# Reshaping a minibinder against the repressor SmtB

The binder covered a largely helical surface of SmtB, an HTH-type transcriptional repressor from Alienimonas. Two stretches of the target, one near its N-terminus and one much later in the chain, offered nonpolar side chains interspersed with charged ones.

Target sequence: MEFLRAFANPIRLRLLGLLWSSGRDGSGEVCVCDLVTVLGVPQPTASRHLALLRDAGLATCRKDGAWCHYRLTEPGDAVHRRLLATLEAVAESDPQLAADAERLRYVGCGSSGRGDCR

Starting binder, 80 residues: DEEEEREEKREKVLNNLDDLLEEILKNELGLSEEEIERVVRRVREILEGKSPYEILMYYINLFASGELYEFAKEVLEEEQ

Computed backbone of the complex, before any changes:
Amino acid sequence: MEFLRAFANPIRLRLLGLLWSSGRDGSGEVCVCDLVTVLGVPQPTASRHLALLRDAGLATCRKDGAWCHYRLTEPGDAVHRRLLATLEAVAESDPQLAADAERLRYVGCGSSGRGDCR
Amino acid sequence: DEEEEREEKREKVLNNLDDLLEEILKNELGLSEEEIERVVRRVREILEGKSPYEILMYYINLFASGELYEFAKEVLEEEQ
């Protein structure tokens, strides 16, 4: 149930959608800075929710100096796999999650580089 | 065309979450297959017309709230 509770928050669902989108279109990792920029929330808020996803086993963090890069954890069982398949369908159909993915593409992929996180 | 894709994704969400609900009802509440089908059918009726996001949030809140047992009890009593 802790796993399911990690999904039960609009900010965390948007974070999961962004990480899923990166796995489909990009490197599969997203810097916290880019996540903050797309979500429009304070970095401590995003970091707290990312920690909850990590503790629930939904995301993993790789540190590169002072930067944290997040990716989705590979599903370890059928429940995890079903939730990720559901996330895919929601991310492709929900206006908010689709807009998040489009913004992420602009910020991280193919853009003029990362000058700042807006 | 785009309406068909949205309906396909909605149905995919419903199917995945129905399977999850069935496993929980069976393994944690010990419901029979008939009872599970009645509960799942009721949930689908509640979610008629809902978006994939709304469906996901409904299921997650249902599972996370601790009220699944009471919800199932009410559904089974309605059909008597």

The binder's first helix lay along the target from Val79 to Ser93, while its third met mainly the stretch from Leu4 to Leu13. Each variant was made from the parent, the best design up to that point. All structures and effects on binding were computed from predictions of the interface, and none was measured.

## 1. L17M/E28K

Binder Leu17 rested against target Thr86, while Glu28 had no lasting contact. The mutant was predicted to bind better and became the parent. Met17 reached target Leu83 as well as Thr86, Lys28 grazed target Met1, and binder Asn16 gained a hydrogen bond to Thr86. Methionine's longer reach may have helped, although the two edits were not tested separately.

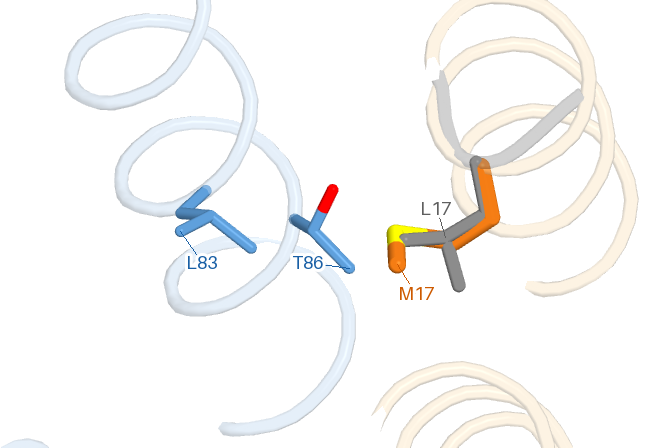
L17M beside target Leu83 and Thr86, with the old side chain gray, the new one orange and target residues blue. Here and below, any dashes link polar atoms that lie close in one sampled model; only those that persist from model to model count as bonds in the text.

## 2. K9Y/K28Y

Binder Lys9 lay against target Ala89, Glu92 and Ser93, forming a salt bridge with Glu92, and Lys28 brushed target Met1. With these edits, binding would probably be about the same, so the parent stayed. Tyr9 kept all three neighbours and hydrogen-bonded to Glu92, perhaps compensating for the salt bridge. Tyr28 found no stable partner, and binder Asn16 and Leu20 lost some contacts.

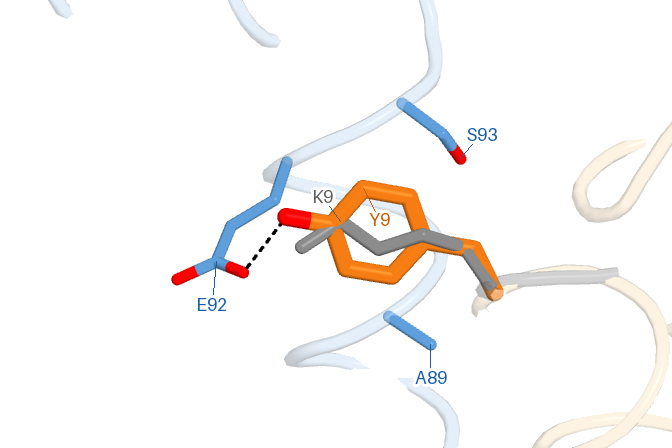
K9Y with target Ala89, Glu92 and Ser93.

## 3. L20Q/I24F

Binder Leu20 nestled among target Val79, Arg82 and Leu83, and Ile24 touched target Met1. Following the edits, the modelled complex showed greatly impaired binding. The variant could not be placed reliably, so its contacts were unknown. A polar glutamine may have suited the greasy valine and leucine poorly, or the phenylalanine may have been too bulky.

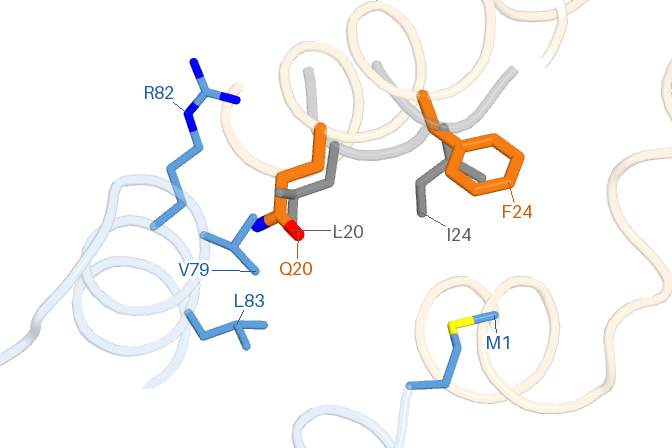
L20Q/I24F with target Met1, Val79, Arg82 and Leu83.

## 4. N16S/E23S

Binder Asn16 hydrogen-bonded to target Thr86, and Glu23 only skimmed target Val79. This mutant's predicted binding was diminished, and its position on the target was uncertain. Both serines were shorter than the residues they replaced and may have fallen short of the target surface.

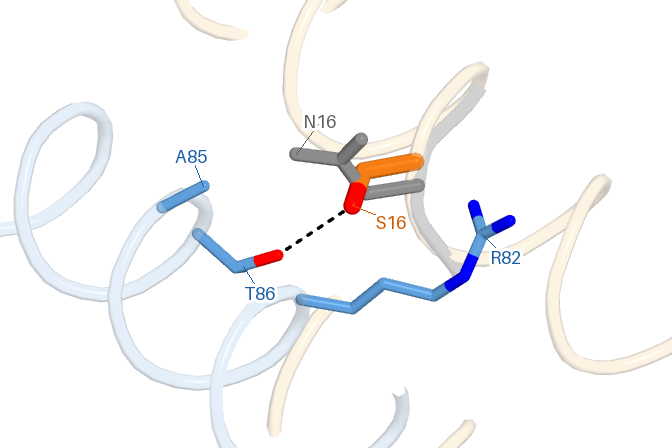
N16S with target Arg82, Ala85 and Thr86.

## 5. V13F/D19L/M57F

Binder Val13 touched target Thr86, Asp19 formed a salt bridge with target Arg82, and Met57 leaned on target Ala8. If these edits were made, binding would probably be severely compromised. No dependable arrangement emerged. Leucine could not replace the charge pairing, and two rigid rings may have crowded the helices apart.

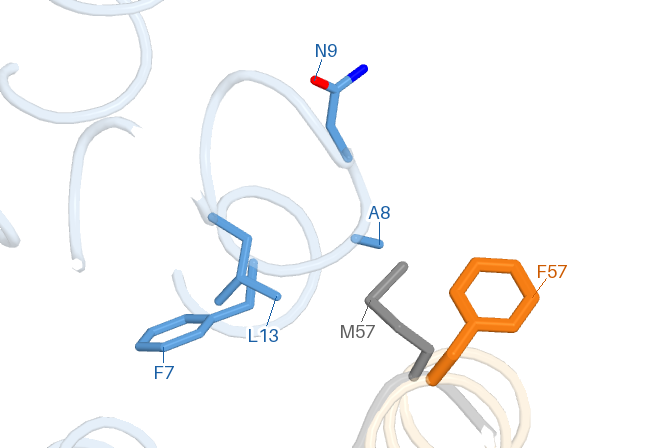
M57F laid onto the parent's pose, with target Phe7, Ala8, Asn9 and Leu13.

## 6. M17A/L56S

Binder Met17 contacted target Leu83 and Thr86, while Leu56 sat against target Leu13, Thr86 and Val90. After these edits, computed binding fell sharply and the binder had no clear placement. Trimming both side chains probably left a hollow in the nonpolar middle of the interface.

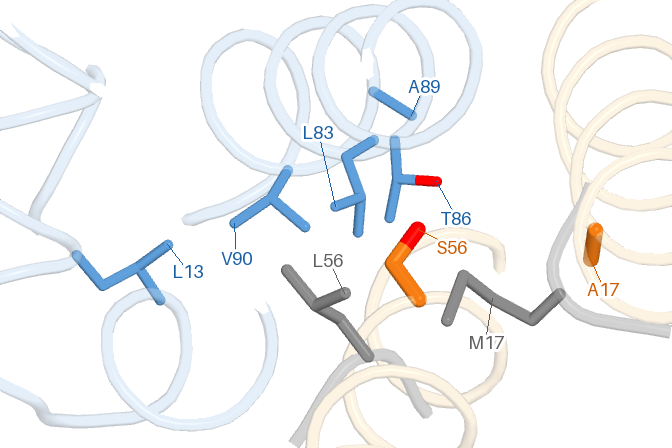
L56S/M17A with target Leu13, Leu83, Thr86 and Val90.

## 7. V13A/E23I/L56M

Binder Val13 met target Thr86, Glu23 grazed target Val79, and Leu56 touched target Leu13, Thr86 and Val90. Predicted binding was greatly enhanced, and this mutant became the parent.

Met56 kept leucine's partners and added target Phe7 and Leu87. Ala13 only brushed target Thr86 and Ala89, and Ile23 made no consistent contact. Binder Lys12 gained target Ala85, while Asn16 lost its hydrogen bond to Thr86. A flexible methionine plausibly filled the pocket between the two target stretches, and the smaller alanine may have allowed a closer approach, but neither effect was isolated.

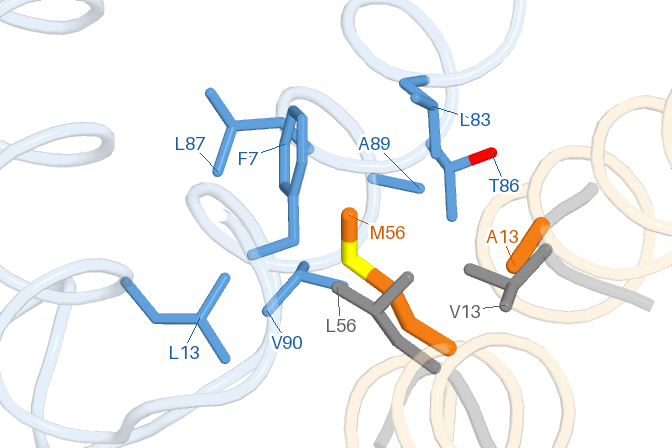
L56M/V13A with target Phe7, Leu13, Thr86, Leu87, Ala89 and Val90.

## 8. N16S/M17Q/I60T

Binder Asn16 now lay against target Arg82, Met17 against target Leu83 and Thr86, and Ile60 against target Phe7 and Ala8. These edits would probably weaken binding greatly, and no trustworthy pose was found. Glutamine and threonine put polar groups where hydrocarbon had met the target, which may have made burial costly.

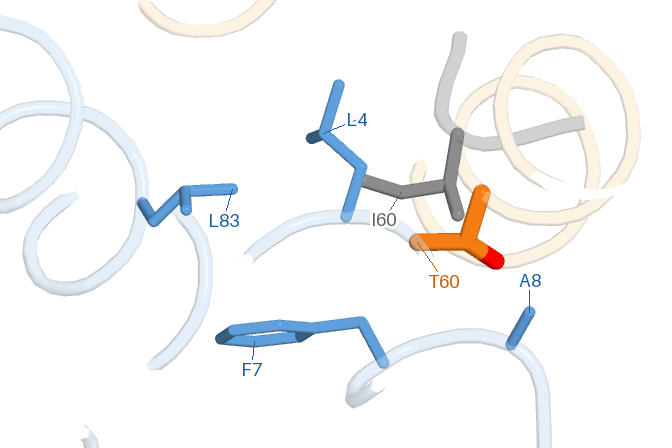
I60T with target Leu4, Phe7, Ala8 and Leu83.

## 9. K9G/M17H/I24W

Binder Lys9 touched target Glu92 and Ser93, Met17 covered target Leu83 and Thr86, and Ile24 skimmed target Leu4. Following the edits, the complex showed far poorer predicted binding and no settled geometry. Glycine removed a side chain and may have loosened the helix, while histidine was perhaps too polar and rigid to stand in for methionine.

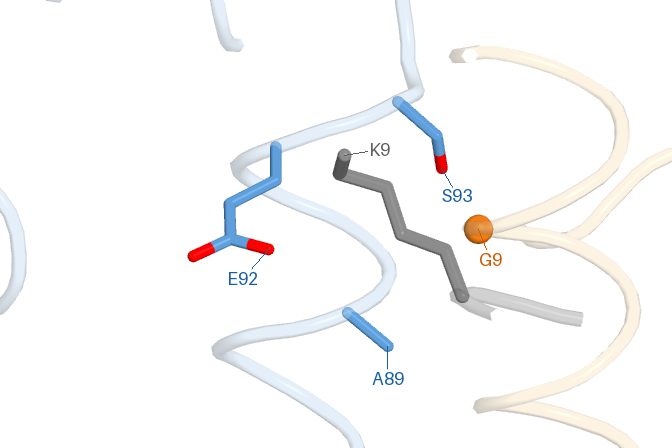
K9G with target Ala89, Glu92 and Ser93.

## 10. N16D/M56W

Binder Asn16 adjoined target Arg82, and Met56 occupied the pocket of target Phe7, Leu13, Thr86, Leu87 and Val90. The mutant's computed binding was much diminished, with no credible placement. Aspartate might in principle have paired with Arg82, but any such benefit was evidently insufficient, possibly because tryptophan overfilled the pocket.

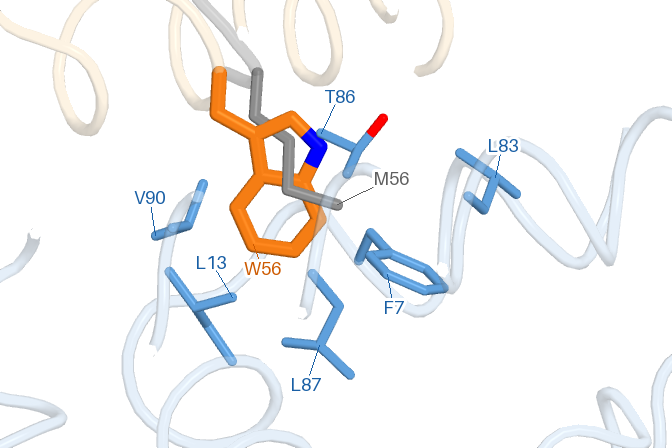
M56W with target Phe7, Leu13, Thr86, Leu87 and Val90.

## 11. K12Y/N16Q

Binder Lys12 stretched across target Ala85 and Ala89 and formed a salt bridge with Glu88, while Asn16 touched target Arg82. With both edits, binding would probably be compromised. Gln16 hydrogen-bonded to Arg82 and reached Ala85, but Tyr12 retained only Ala85. The lost salt bridge and Ala89 contact may have outweighed glutamine's gains.

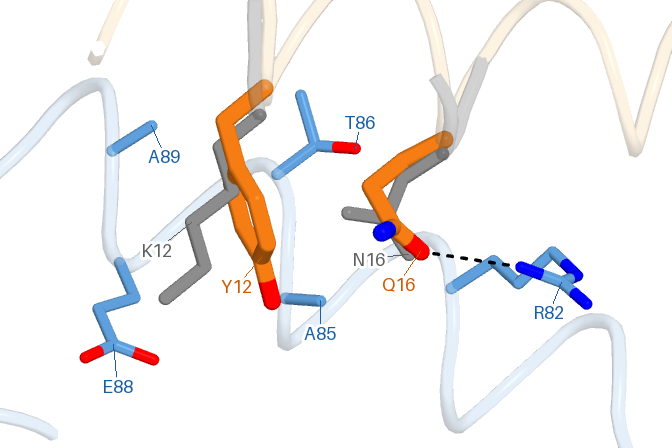
N16Q/K12Y with target Arg82, Ala85, Glu88 and Ala89.

## 12. M17Y/M56F

Binder Met17 lay over target Leu83 and Thr86, and Met56 reached into the neighbouring pocket by target Phe7 and Leu87. After the edits, modelled binding was badly impaired and the pose was unresolved. Flat, stiff rings probably could not follow contours that flexible chains had fitted, so hydrophobicity alone seemed insufficient.

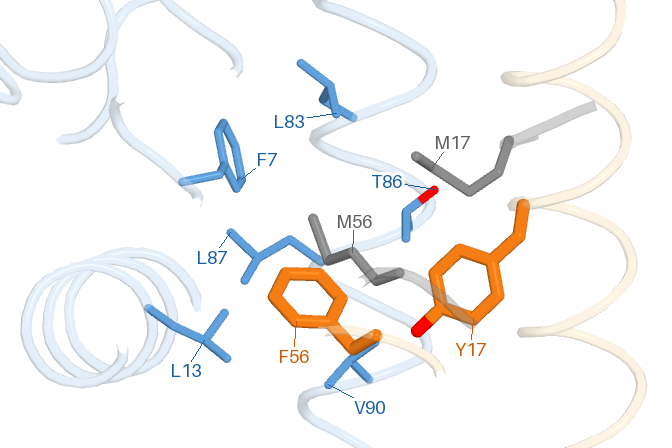
M56F/M17Y with target Phe7, Leu13, Leu83, Thr86, Leu87 and Val90.

## 13. L20V/Y53H/M56K

Binder Leu20 contacted target Val79, Arg82 and Leu83, Tyr53 spanned target Leu13, Val90 and Asp94, and Met56 filled its pocket. This mutant was predicted to bind far more weakly and could not be positioned with confidence. Lysine resembled methionine in shape but would have brought a charge among nonpolar residues. Valine and histidine also offered less surface than their predecessors.

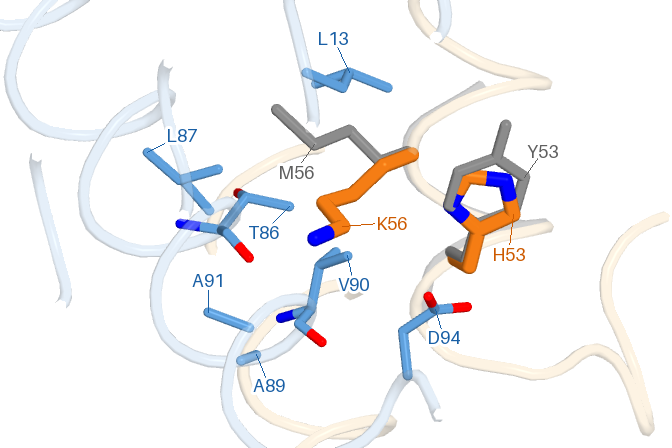
M56K/Y53H laid onto the parent's pose, with target Leu13, Thr86, Leu87, Val90 and Asp94.

## 14. K12N/Y53L/M56W

Binder Lys12 paired with target Glu88, while Tyr53 and Met56 shared target Leu13 and Val90. If these edits were made, binding would probably suffer greatly. No reliable complex was obtained. Tryptophan at 56 again accompanied a large drop, consistent with crowding, although losing the lysine's charge or the tyrosine's ring could also have mattered.

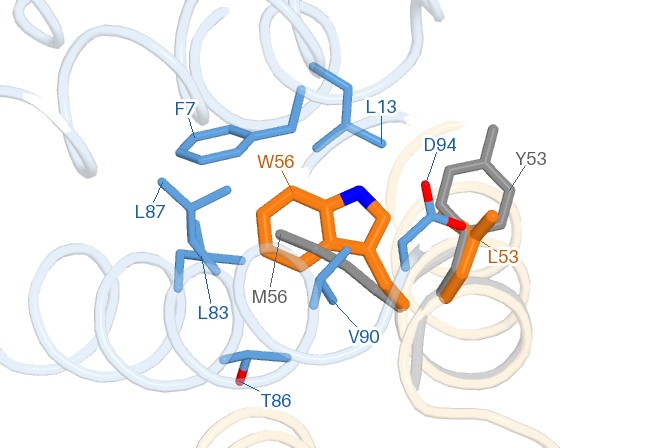
M56W/Y53L with target Phe7, Leu13, Leu87, Val90 and Asp94.

## 15. K9R/Y53E

Binder Lys9 bordered target Glu92 and Ser93, and Tyr53 covered target Leu13 and Val90 beside Asp94. Following the edits, predicted binding dropped steeply, leaving the pose uncertain. Arginine preserved the positive charge, so glutamate was the likelier cause: it would have uncovered nonpolar surface and placed a negative charge near Asp94.

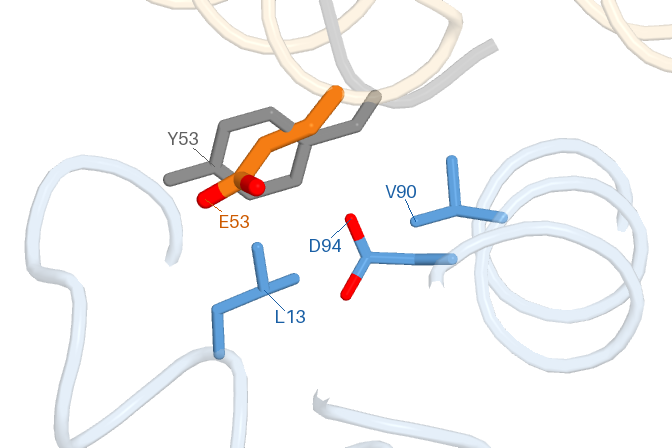
Y53E with target Leu13, Val90 and Asp94.

## 16. I24W/N61F

Binder Ile24 and Asn61 made only glancing contact with target Leu4 and Ala8, respectively. The mutant's modelled binding was diminished. Trp24 merely brushed target Met1, Phe61 held no contact, and binder Pro52 gained target Ala89. The large rings added little at the rim, but the contacts did not explain the decline.

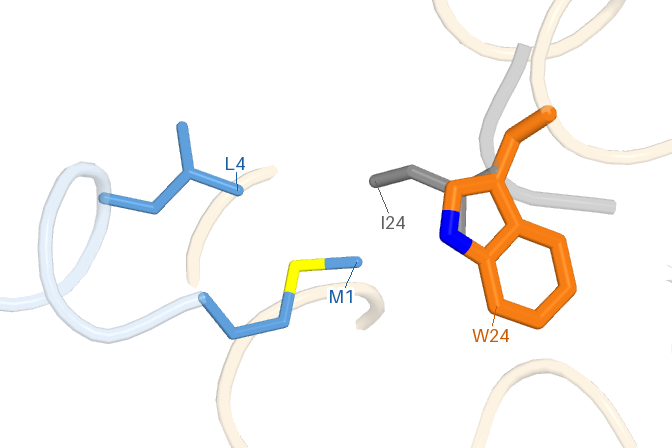
I24W with target Met1 and Leu4.

## 17. L20I/I60L

Binder Leu20 sat among target Val79, Arg82 and Leu83, and Ile60 faced target Phe7 and Ala8. With these edits, binding would probably be greatly improved, and the variant became the parent. Both new residues kept the same partners, while binder Ile23 settled against Val79. That small change hardly explained so large a gain. Moving the branch points may have refined the fit without altering size or polarity.

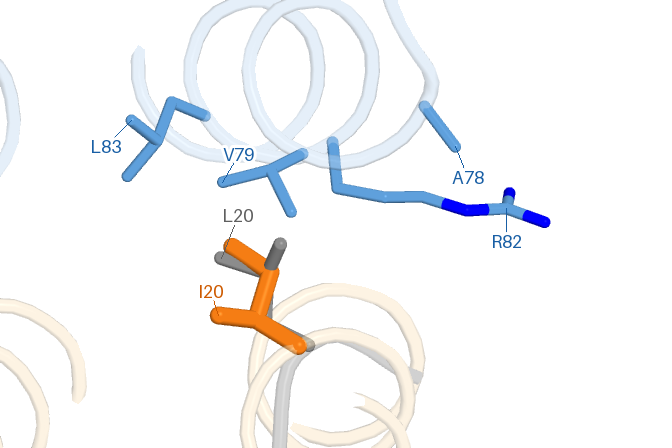
L20I with target Ala78, Val79, Arg82 and Leu83.

## 18. N16M/L60T/A64R

Binder Asn16 now hydrogen-bonded to target Arg82, Leu60 rested on target Phe7 and Ala8, and Ala64 grazed target Arg5. Following the edits, the complex showed severely impaired predicted binding and no well-defined pose. Methionine could not reproduce the hydrogen bond, threonine again put a hydroxyl by a nonpolar patch, and Arg64 may have repelled Arg5.

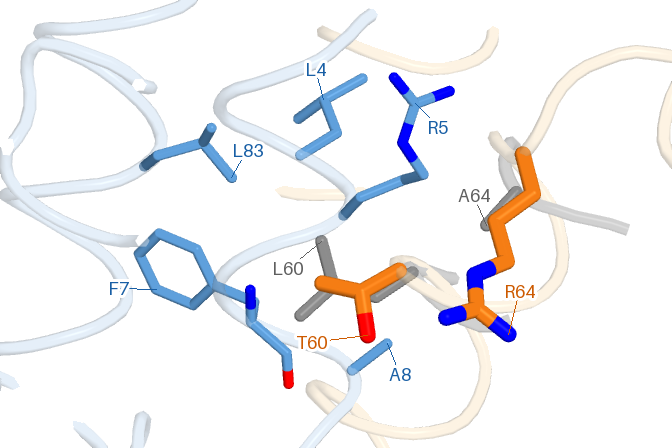
L60T/A64R with target Leu4, Arg5, Phe7, Ala8 and Leu83.

## What this target wants from a binder

The best design was variant 17, which carried V13A/L17M/L20I/E23I/E28K/L56M/I60L. It had a confidently modelled interface and was predicted to bind far better than the starting design.

Final binder: DEEEEREEKREKALNNMDDILEIILKNKLGLSEEEIERVVRRVREILEGKSPYEIMMYYLNLFASGELYEFAKEVLEEEQ

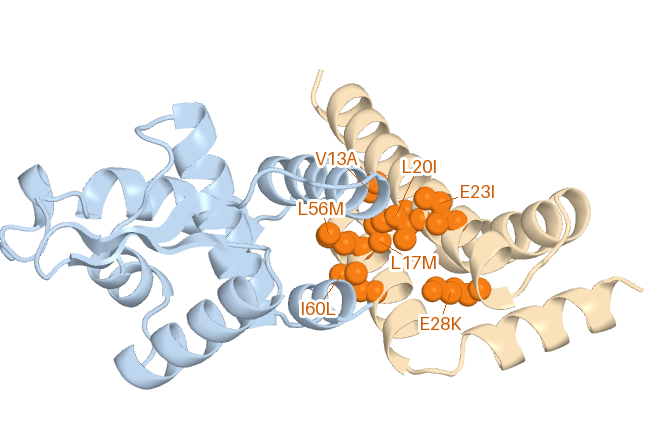
The final complex, with the target pale blue, the binder pale orange and side chains that differ from the start as orange spheres.

Because edits always came in groups, preferences at individual positions remained inferences. The predictions favored a core of medium-sized, nonaromatic hydrophobic residues. Binder Met56 bridged both target stretches, touching Phe7, Leu13, Leu83, Thr86, Leu87 and Val90. Binder Met17 and Ile20 covered target Leu83 and its neighbours, Ile23 met target Val79, and Leu60 faced target Phe7 and Ala8. A small residue appeared to suit binder position 13.

Around that core, the predictions favored keeping binder Tyr53 over target Leu13 and Val90, with Pro52, Met57 and Phe63 extending the nonpolar contact. They also favored complementary polar partners: binder Lys12 for target Glu88, and binder Asp19 and Asn16 for target Arg82. Binder Lys9 paired with target Glu92, although a variant with tyrosine there fared about as well.

The predictions disfavored variants with rings at binder positions 13, 17, 24 or 56, polar or much smaller residues at 17, 20, 56 or 60, or a negative charge at 53. Above all, they favored modest changes of shape that kept the core nonpolar and closely fitted.